User: The target is an anti-sigma factor antagonist from Streptomycetaceae: MAVNGNDFRTAVSRWDGQVTVAITGEIDLATAAELESRVKECLAHRPRRIDLDFAQVRFCDCSGAHTLERLHHQAQEEGVVLKVTDVRAPIVARLFDLSGLADLVDG

The starting minibinder is: MPFMTKEERIAYIIDAVMEIVREKGQNDVDAAVAEIKEEFKDELPDDVIEQIIKSVRWLYRNGFKSKPEIKKQLRDTLKLYLP

Predicted complex (target, then binder):
């Protein structure tokens, strides 16, 4: 349980060269490093594709955007397709639009 | 404020946010959040205010150890969001 009201969680599932990282909660200064570490662990296995499932992400700030940008560059260097899926929160969608992360978002 | 540059407007907002935080003290984040909402309700879009508030809540959670980091985060946010 989040002691300070932050319920950030990640859950990783792997299938046939594809990884899904389901993210719950808020991506901010407190959690962006944890997200980055988790996705880097997935990248180390060199999957064909990583999907960051944003269905349960309620908030993302600039630290989150910077983290996703770094992960995208690393994935590209390693030949891994990295995408963000199912962005639902309007505040997250707007941050992505302003930050120029359109190429990261899958549909 | 027709003569403020974007950079001057950002600095003004950050200074106002940090002054509210200083005035309310380390143990009253809800009072600081309420005053920030009231201060900016007619000046900033709701999502910008939410971004500011999340940064302020982080500052309180971290025991004020990351003041320079939070000011940088606020600056980065406002650069993205303000016209």
């Amino acid at each position: 349980m989040a002691v300070n009201g932050n319920d950030f969680r990640t859950a990783v599932s792997r299938w046939d060269g594809q990884v899904t990282v389901a993210i719950t909660g808020e991506i901010d200064l407190a959690t962006a490093a944890e997200l980055e570490s988790r996705v880097k662990e997935c990248l180390a296995h060199r999957p064909r594709r990583i999907d960051l499932d944003f269905a349960q992400v309620r908030f993302c700030d600039c630290s989150g955007a910077h983290t996703l940008e770094r992960l995208h560059h690393q994935a590209q260097e390693e030949g891994v397709v990295l995408k963000v899926t199912d962005v639902r929160a309007p505040i997250v969608a707007r941050l992505f639009d302003l930050s120029g992360l359109a190429d990261l978002v899958d549909g | 404020m027709p003569f403020m540059t974007k950079e001057e407007r950002i600095a003004y907002i950050i200074d106002a946010v940090m002054e509210i935080v200083r005035e309310k003290g380390q143990n009253d984040v809800d009072a600081a959040v309420a005053e920030i909402k009231e201060e900016f309700k007619d000046e900033l879009p709701d999502d910008v205010i939410e971004q500011i508030i999340k940064s302020v809540r982080w500052l309180y959670r971290n025991g004020f150890k990351s003041k320079p980091e939070i000011k940088k985060q606020l600056r980065d946010t406002l650069k993205l969001y303000l016209p």

Where do they meet?

Advisor: Binder helices 3 and 4 face a target surface that mixes hydrophobic residues (Leu29, Phe59, Ile91, Leu95, Leu98) with acidic loop residues (Glu26, Asp28, Asp61) and a basic Arg94. All structures and outcomes here are computed predictions, untested by experiment. Each mutant is built on the reference, the best design so far, and compared with it.

User: Is the binder's W58D mutant tighter or looser?

Advisor: Looser, by prediction. Trp58 on helix 3 lies against target Leu29 and Ala30. Aspartate gives up those contacts and sits near target Asp28 and Asp61, where like charges probably repel.

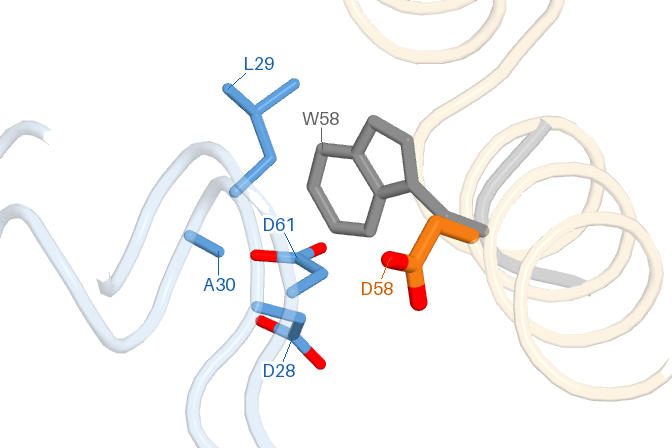
W58D near target Asp28, Leu29, Ala30 and Asp61, with the old side chain gray, the new one orange and target residues blue. These views use one predicted model apiece and draw its polar contacts as dashes; a bond that most other predictions lack is treated as absent in the text.

User: True or false: L80R would favor binding.

Advisor: False; it is predicted to disfavor binding strongly. Leu80 on helix 4 touches target Leu98, and arginine leaves no reliable docking. A charge likely suits this hydrophobic spot poorly.

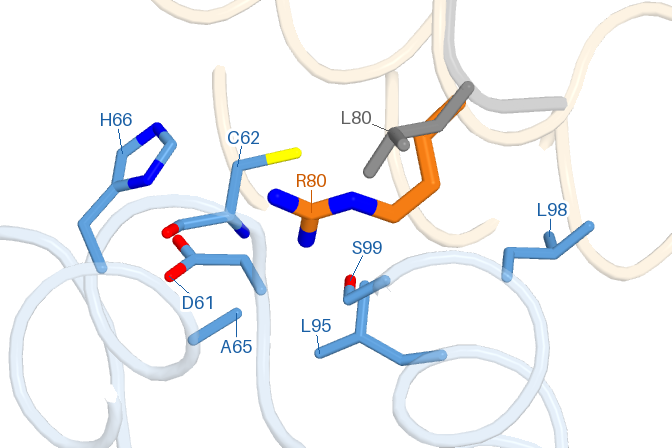
L80R overlaid on the reference pose, near target Cys62, Leu95 and Leu98.

User: Which way does Q51L+Y81K move binding?

Advisor: Sharply downward, in the prediction. Gln51 on helix 3 rests against target Phe59 and Asp61 and hydrogen-bonds to the Cys60 backbone. Tyr81 on helix 4 covers target Arg94, Leu95 and Leu98. Leucine cannot make that bond, and lysine brings positive charge toward the arginine. The placement becomes uncertain, and either substitution could be responsible.

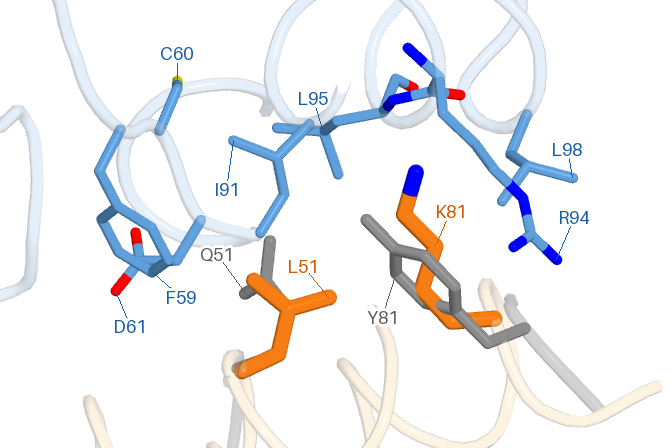
Q51L+Y81K overlaid on the reference pose, near target Phe59, Cys60, Arg94 and Leu98.

User: Does D47W+Y81H tighten or loosen the complex?

Advisor: It is predicted to loosen it greatly, with no dependable pose. Asp47 on helix 3 touches target Ile91 and forms a salt bridge with Arg94. Tryptophan cannot supply that charge, while histidine offers less hydrophobic surface than Tyr81. This mutant does not separate the effects.

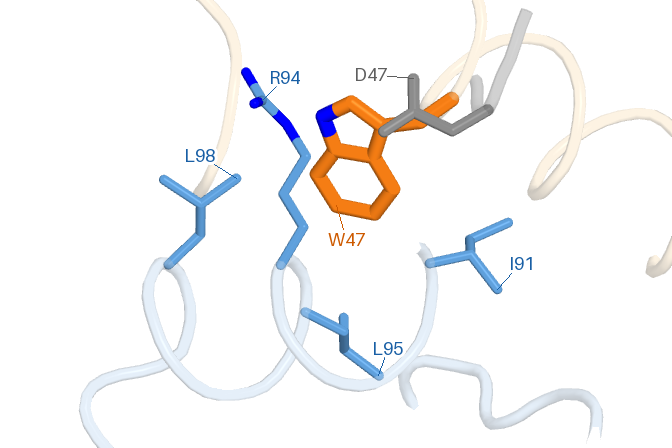
D47W beside target Ile91, Arg94, Leu95 and Leu98.

User: Would Q51I favor binding?

Advisor: No, it is expected to disfavor it, and the docking is uncertain. Isoleucine could pack against target Phe59, but lacks the amide that bonds to the Cys60 backbone, which suggests that bond matters.

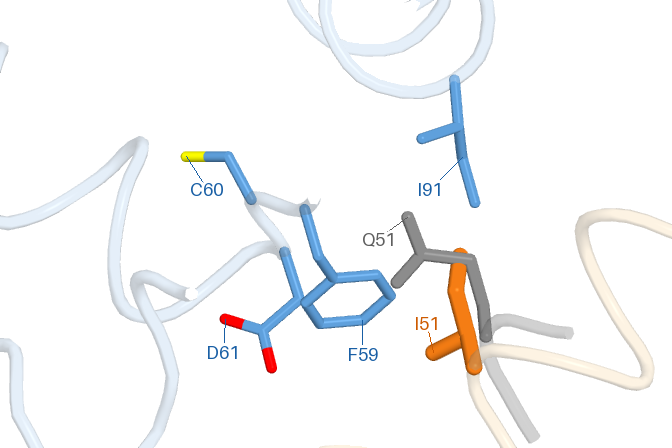
Q51I beside target Phe59, Cys60 and Asp61.

User: What is the direction for P45Q+L80F?

Advisor: Downward: predicted binding deteriorates. Binder loop residue 45, previously without a steady contact, hydrogen-bonds to target Arg94, and Phe80 reaches target Cys62 and Ser99 as well as Leu98. Binder Arg61, however, loses its salt bridge to target Asp28. Added contacts do not guarantee improvement, and neither substitution can be singled out.

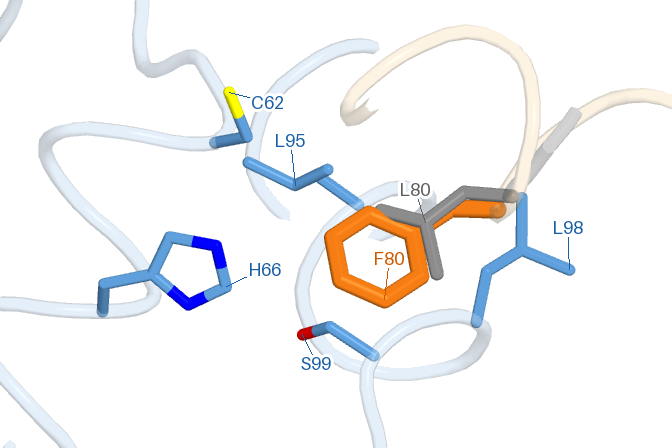
L80F beside target Cys62, Leu98 and Ser99.

User: Is E50D+Q51M tighter or looser?

Advisor: Predicted looser, with no trustworthy placement. Glu50 on helix 3 leans on target Phe59 and Ile91, which the shorter aspartate may struggle to reach. Methionine also removes Gln51's hydrogen-bonding amide, so both are suspects.

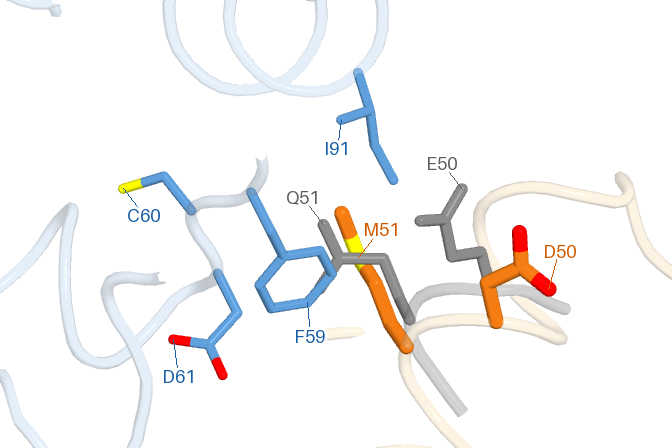
E50D+Q51M beside target Phe59, Cys60 and Ile91.

User: True or false: Q51M+W58I would help binding.

Advisor: False; the prediction is far weaker binding and no settled pose. Gln51's amide goes again, and isoleucine replaces the broad ring lying on target Leu29 and Ala30. The share of each is unknown.

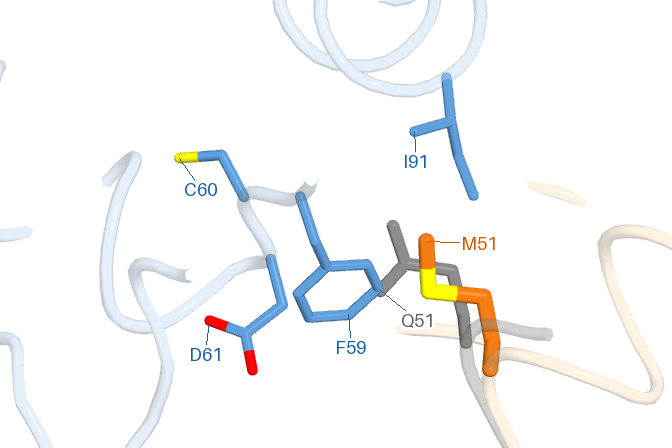
Q51M beside target Phe59, Cys60 and Asp61.

User: Which way does D47W go alone?

Advisor: Steeply downward in the model, with no reliable docking. This substitution therefore does harm without Y81H. Losing the salt bridge to target Arg94 and crowding Ile91 are both plausible causes.

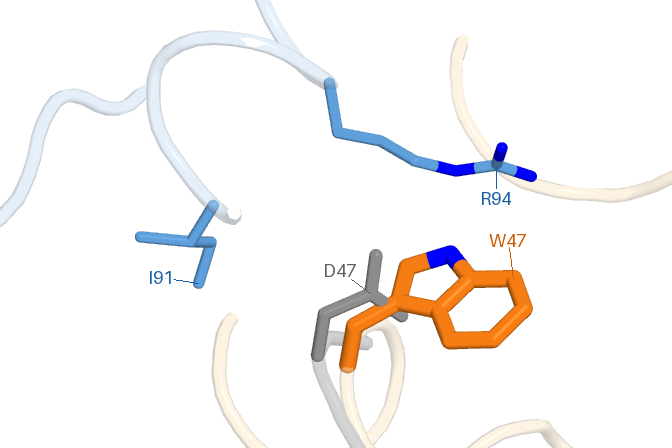
D47W beside target Ile91 and Arg94.

User: Is K54M a tighter or a looser binder?

Advisor: Tighter, by prediction, and it becomes the reference. Lys54 on helix 3 lies against target Glu26 and Phe59, forming a salt bridge with the former. Methionine keeps the packing without the charge, which may suit the phenyl ring better. Binder Trp58 gains target Asp28, while binder Asp47 and Gln73 slip off target Ile91 and Leu29, respectively.

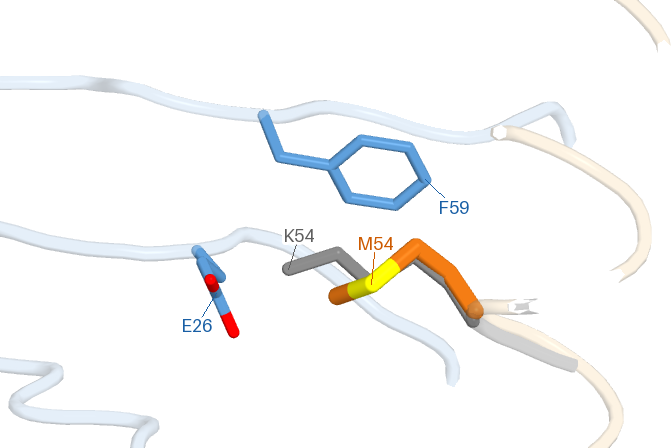
K54M beside target Glu26 and Phe59.

User: Would E50Y favor binding?

Advisor: No, it is predicted to disfavor it heavily. Glu50 touches target Ile91 in the reference, and tyrosine leaves the placement unresolved. The ring may be too bulky here.

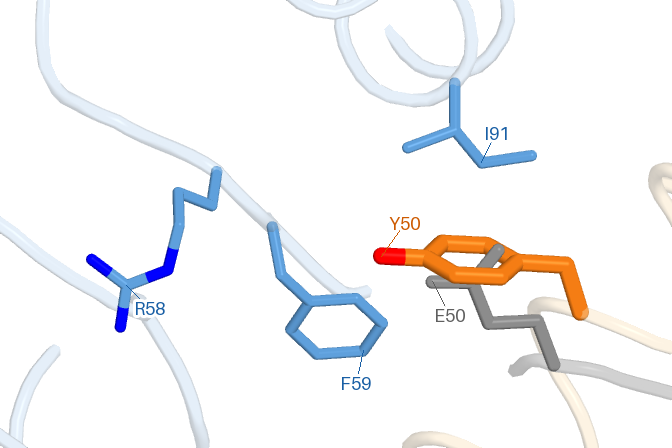
E50Y beside target Arg58, Phe59 and Ile91.

User: How does binding shift with Q51E+R61E?

Advisor: Far downward, as computed, without a credible pose. Glutamate at 51 cannot donate a hydrogen bond to the target Cys60 backbone and sits near target Asp61. Binder Arg61 on helix 3 pairs with target Asp28, so reversing its charge invites repulsion. Both add negative charge facing acidic loops.

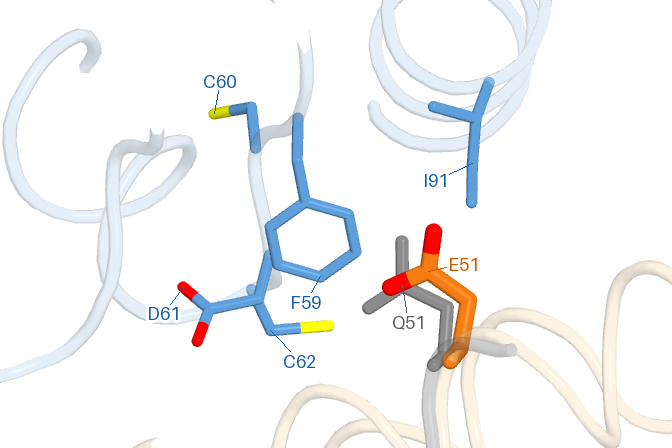
Q51E overlaid on the reference pose, near target Phe59, Cys60 and Asp61.

User: Is Q51F tighter or looser?

Advisor: Much looser, by prediction, and the docking is uncertain. Gln51 now fits among target Phe59, Asp61 and Ile91. Like isoleucine, phenylalanine cannot bond to the Cys60 backbone, and its bulk may add to the cost.

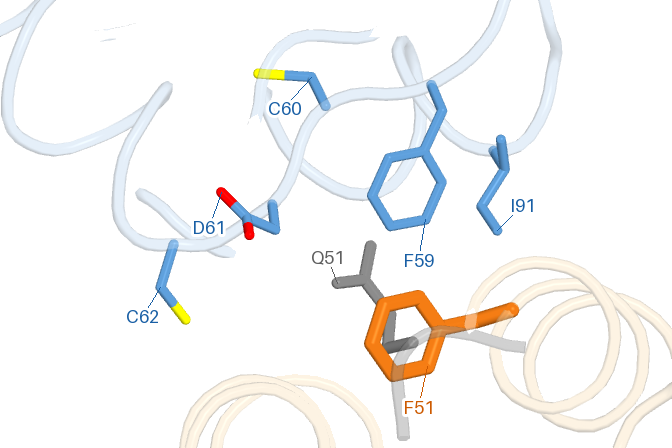
Q51F beside target Phe59, Cys60, Asp61 and Ile91.

User: True or false: E50A+Q73F would favor binding.

Advisor: False; predicted binding falls sharply, with no dependable pose. Alanine trims the side chain touching target Ile91, and phenylalanine cannot make the hydrogen bond from Gln73, on helix 4, to target Asp61. Either loss could matter.

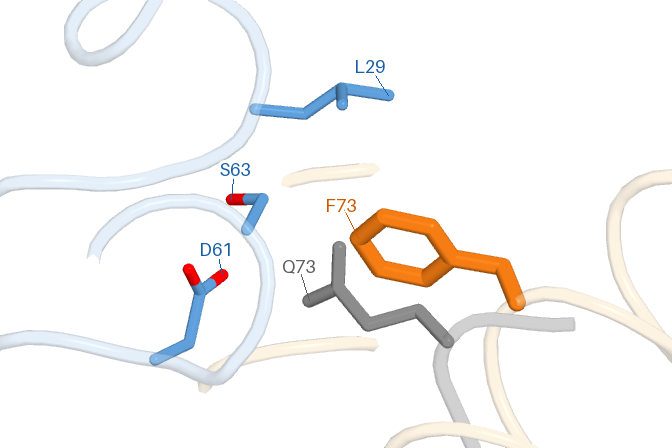
Q73F overlaid on the reference pose, near target Leu29, Asp61 and Ser63.

User: What is the direction for M54H?

Advisor: Upward: predicted binding improves, making this the reference. Histidine keeps methionine's contacts with target Glu26 and Phe59 and adds a hydrogen bond to Asp28. A ring that both packs and donates a bond seems suited to this mixed aromatic and acidic patch. Binder Asp47 and Gln73 regain target Ile91 and Leu29, while binder Trp58 leaves target Asp28.

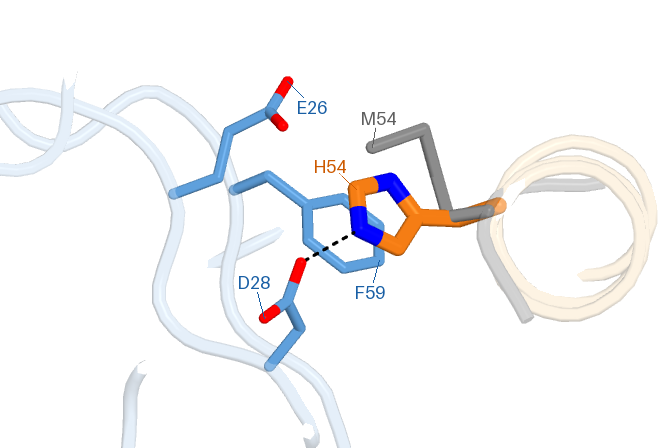
M54H beside target Glu26, Asp28 and Phe59.

User: Does Q51G+E69I bind more tightly or more loosely?

Advisor: Far more loosely, in the prediction, with no reliable placement. Glycine removes all of Gln51's side-chain contacts and may destabilize helix 3. Binder Glu69, which touches target Leu29 from helix 4, changes too, so the cause is not isolated.

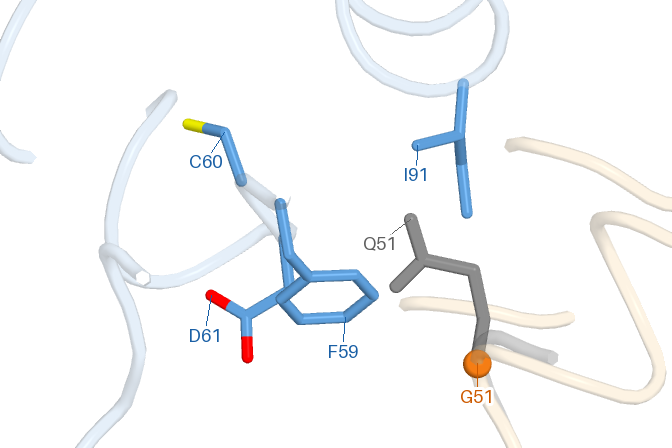
Q51G beside target Phe59, Cys60, Asp61 and Ile91.

User: Would D47I+Y60K favor binding?

Advisor: No, it is expected to disfavor it. Ile47 still touches target Ile91 and Arg94 but cannot form the salt bridge. Binder position 60, on helix 3, has no steady contact either way. Binder Trp58 and Gln73 gain packing on target Ala30 and Asp61, respectively. The lost charge pair is a likely cause, consistent with D47W, though Y60K may contribute.

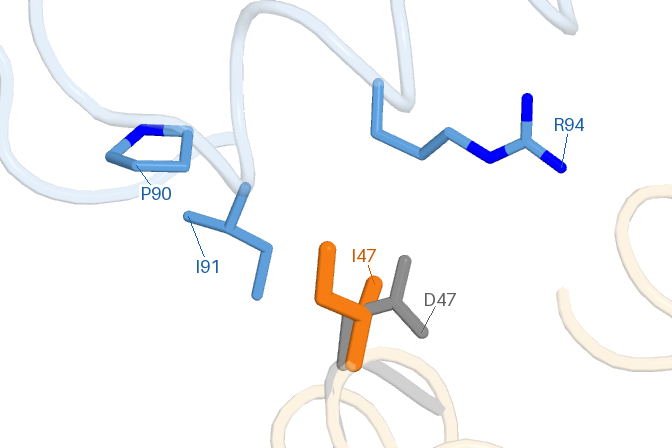
D47I beside target Pro90, Ile91 and Arg94.

User: Which way does D46A+W58I move binding?

Advisor: Upward, by prediction, and both substitutions enter the reference. Position 46 on helix 3 has no steady target contact before or after. Ile58 lies against target Asp28, whereas Trp58 touched Leu29. Binder Gln73 gains a hydrogen bond to target Ser63, and binder Asp47 leaves target Ile91. Neither substitution can be credited alone, but isoleucine is evidently tolerated here, with Gln51 intact.

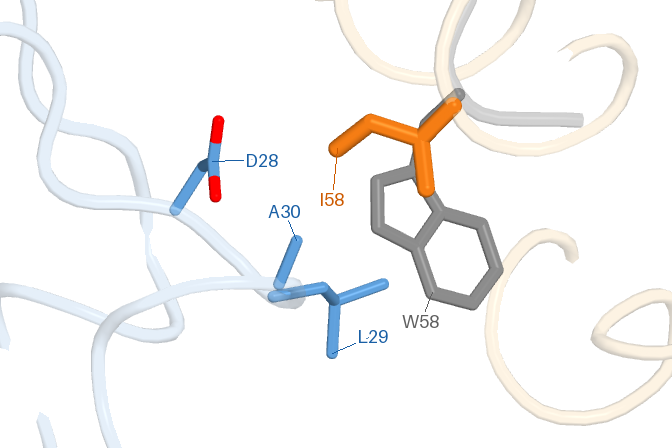
W58I beside target Asp28, Leu29 and Ala30.

User: Is V48A+S55A tighter or looser?

Advisor: Predicted tighter, so it becomes the reference. Neither helix 3 position contacts the target steadily, before or after. Binder Asp47 regains target Ile91, while Gln73 loses its bond to target Ser63 and Tyr81 leaves target Leu95. These contacts do not explain the gain; alanine's preference for helices might.

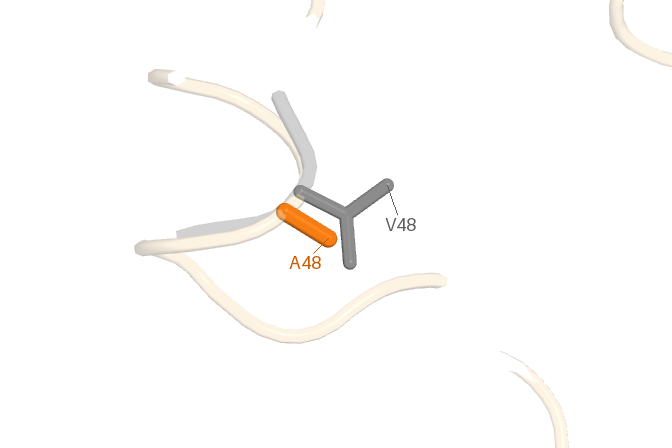
V48A, with no target residue close enough to be drawn.

User: Which design is best overall?

Advisor: That last mutant, which carries D46A+V48A+K54H+S55A+W58I relative to the start. It is predicted to bind far better, with a confidently modelled interface.

Its sequence is: MPFMTKEERIAYIIDAVMEIVREKGQNDVDAAVAEIKEEFKDELPADAIEQIIHAVRILYRNGFKSKPEIKKQLRDTLKLYLP

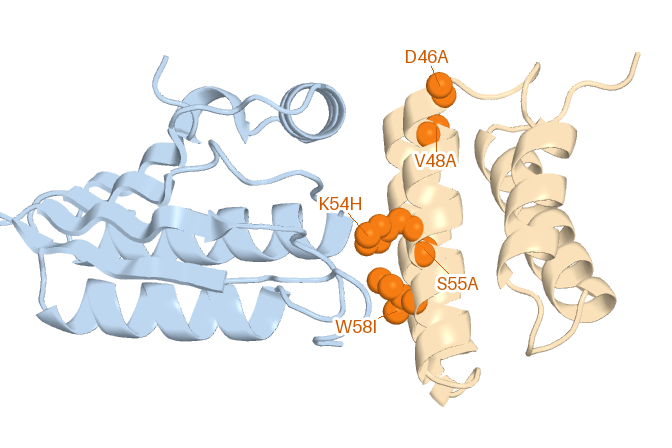
The final complex, with the target pale blue, the binder pale orange and side chains that differ from the start as orange spheres.

User: What does this target want from a binder?

Advisor: On helix 3, the predictions favor glutamine at 51, bonding to the target Cys60 backbone; every mutant replacing it fares worse. They also favor aspartate at 47 for target Arg94, glutamate at 50 against target Ile91, and histidine at 54, packing on target Phe59 and bonding to Asp28. An uncharged side chain such as isoleucine suits 58, and alanines at 46, 48 and 55 accompany gains, though none is tested alone.

On helix 4, they favor keeping Gln73 bonded to target Asp61, Leu80 against target Cys62 and Leu98, and Tyr81 over target Arg94 and Leu98. The evidence for 73 and 81 comes only from paired substitutions.

They disfavor new negative charge facing target Asp28 and Asp61, arginine at binder position 80, and large aromatic rings at 47, 50 or 51.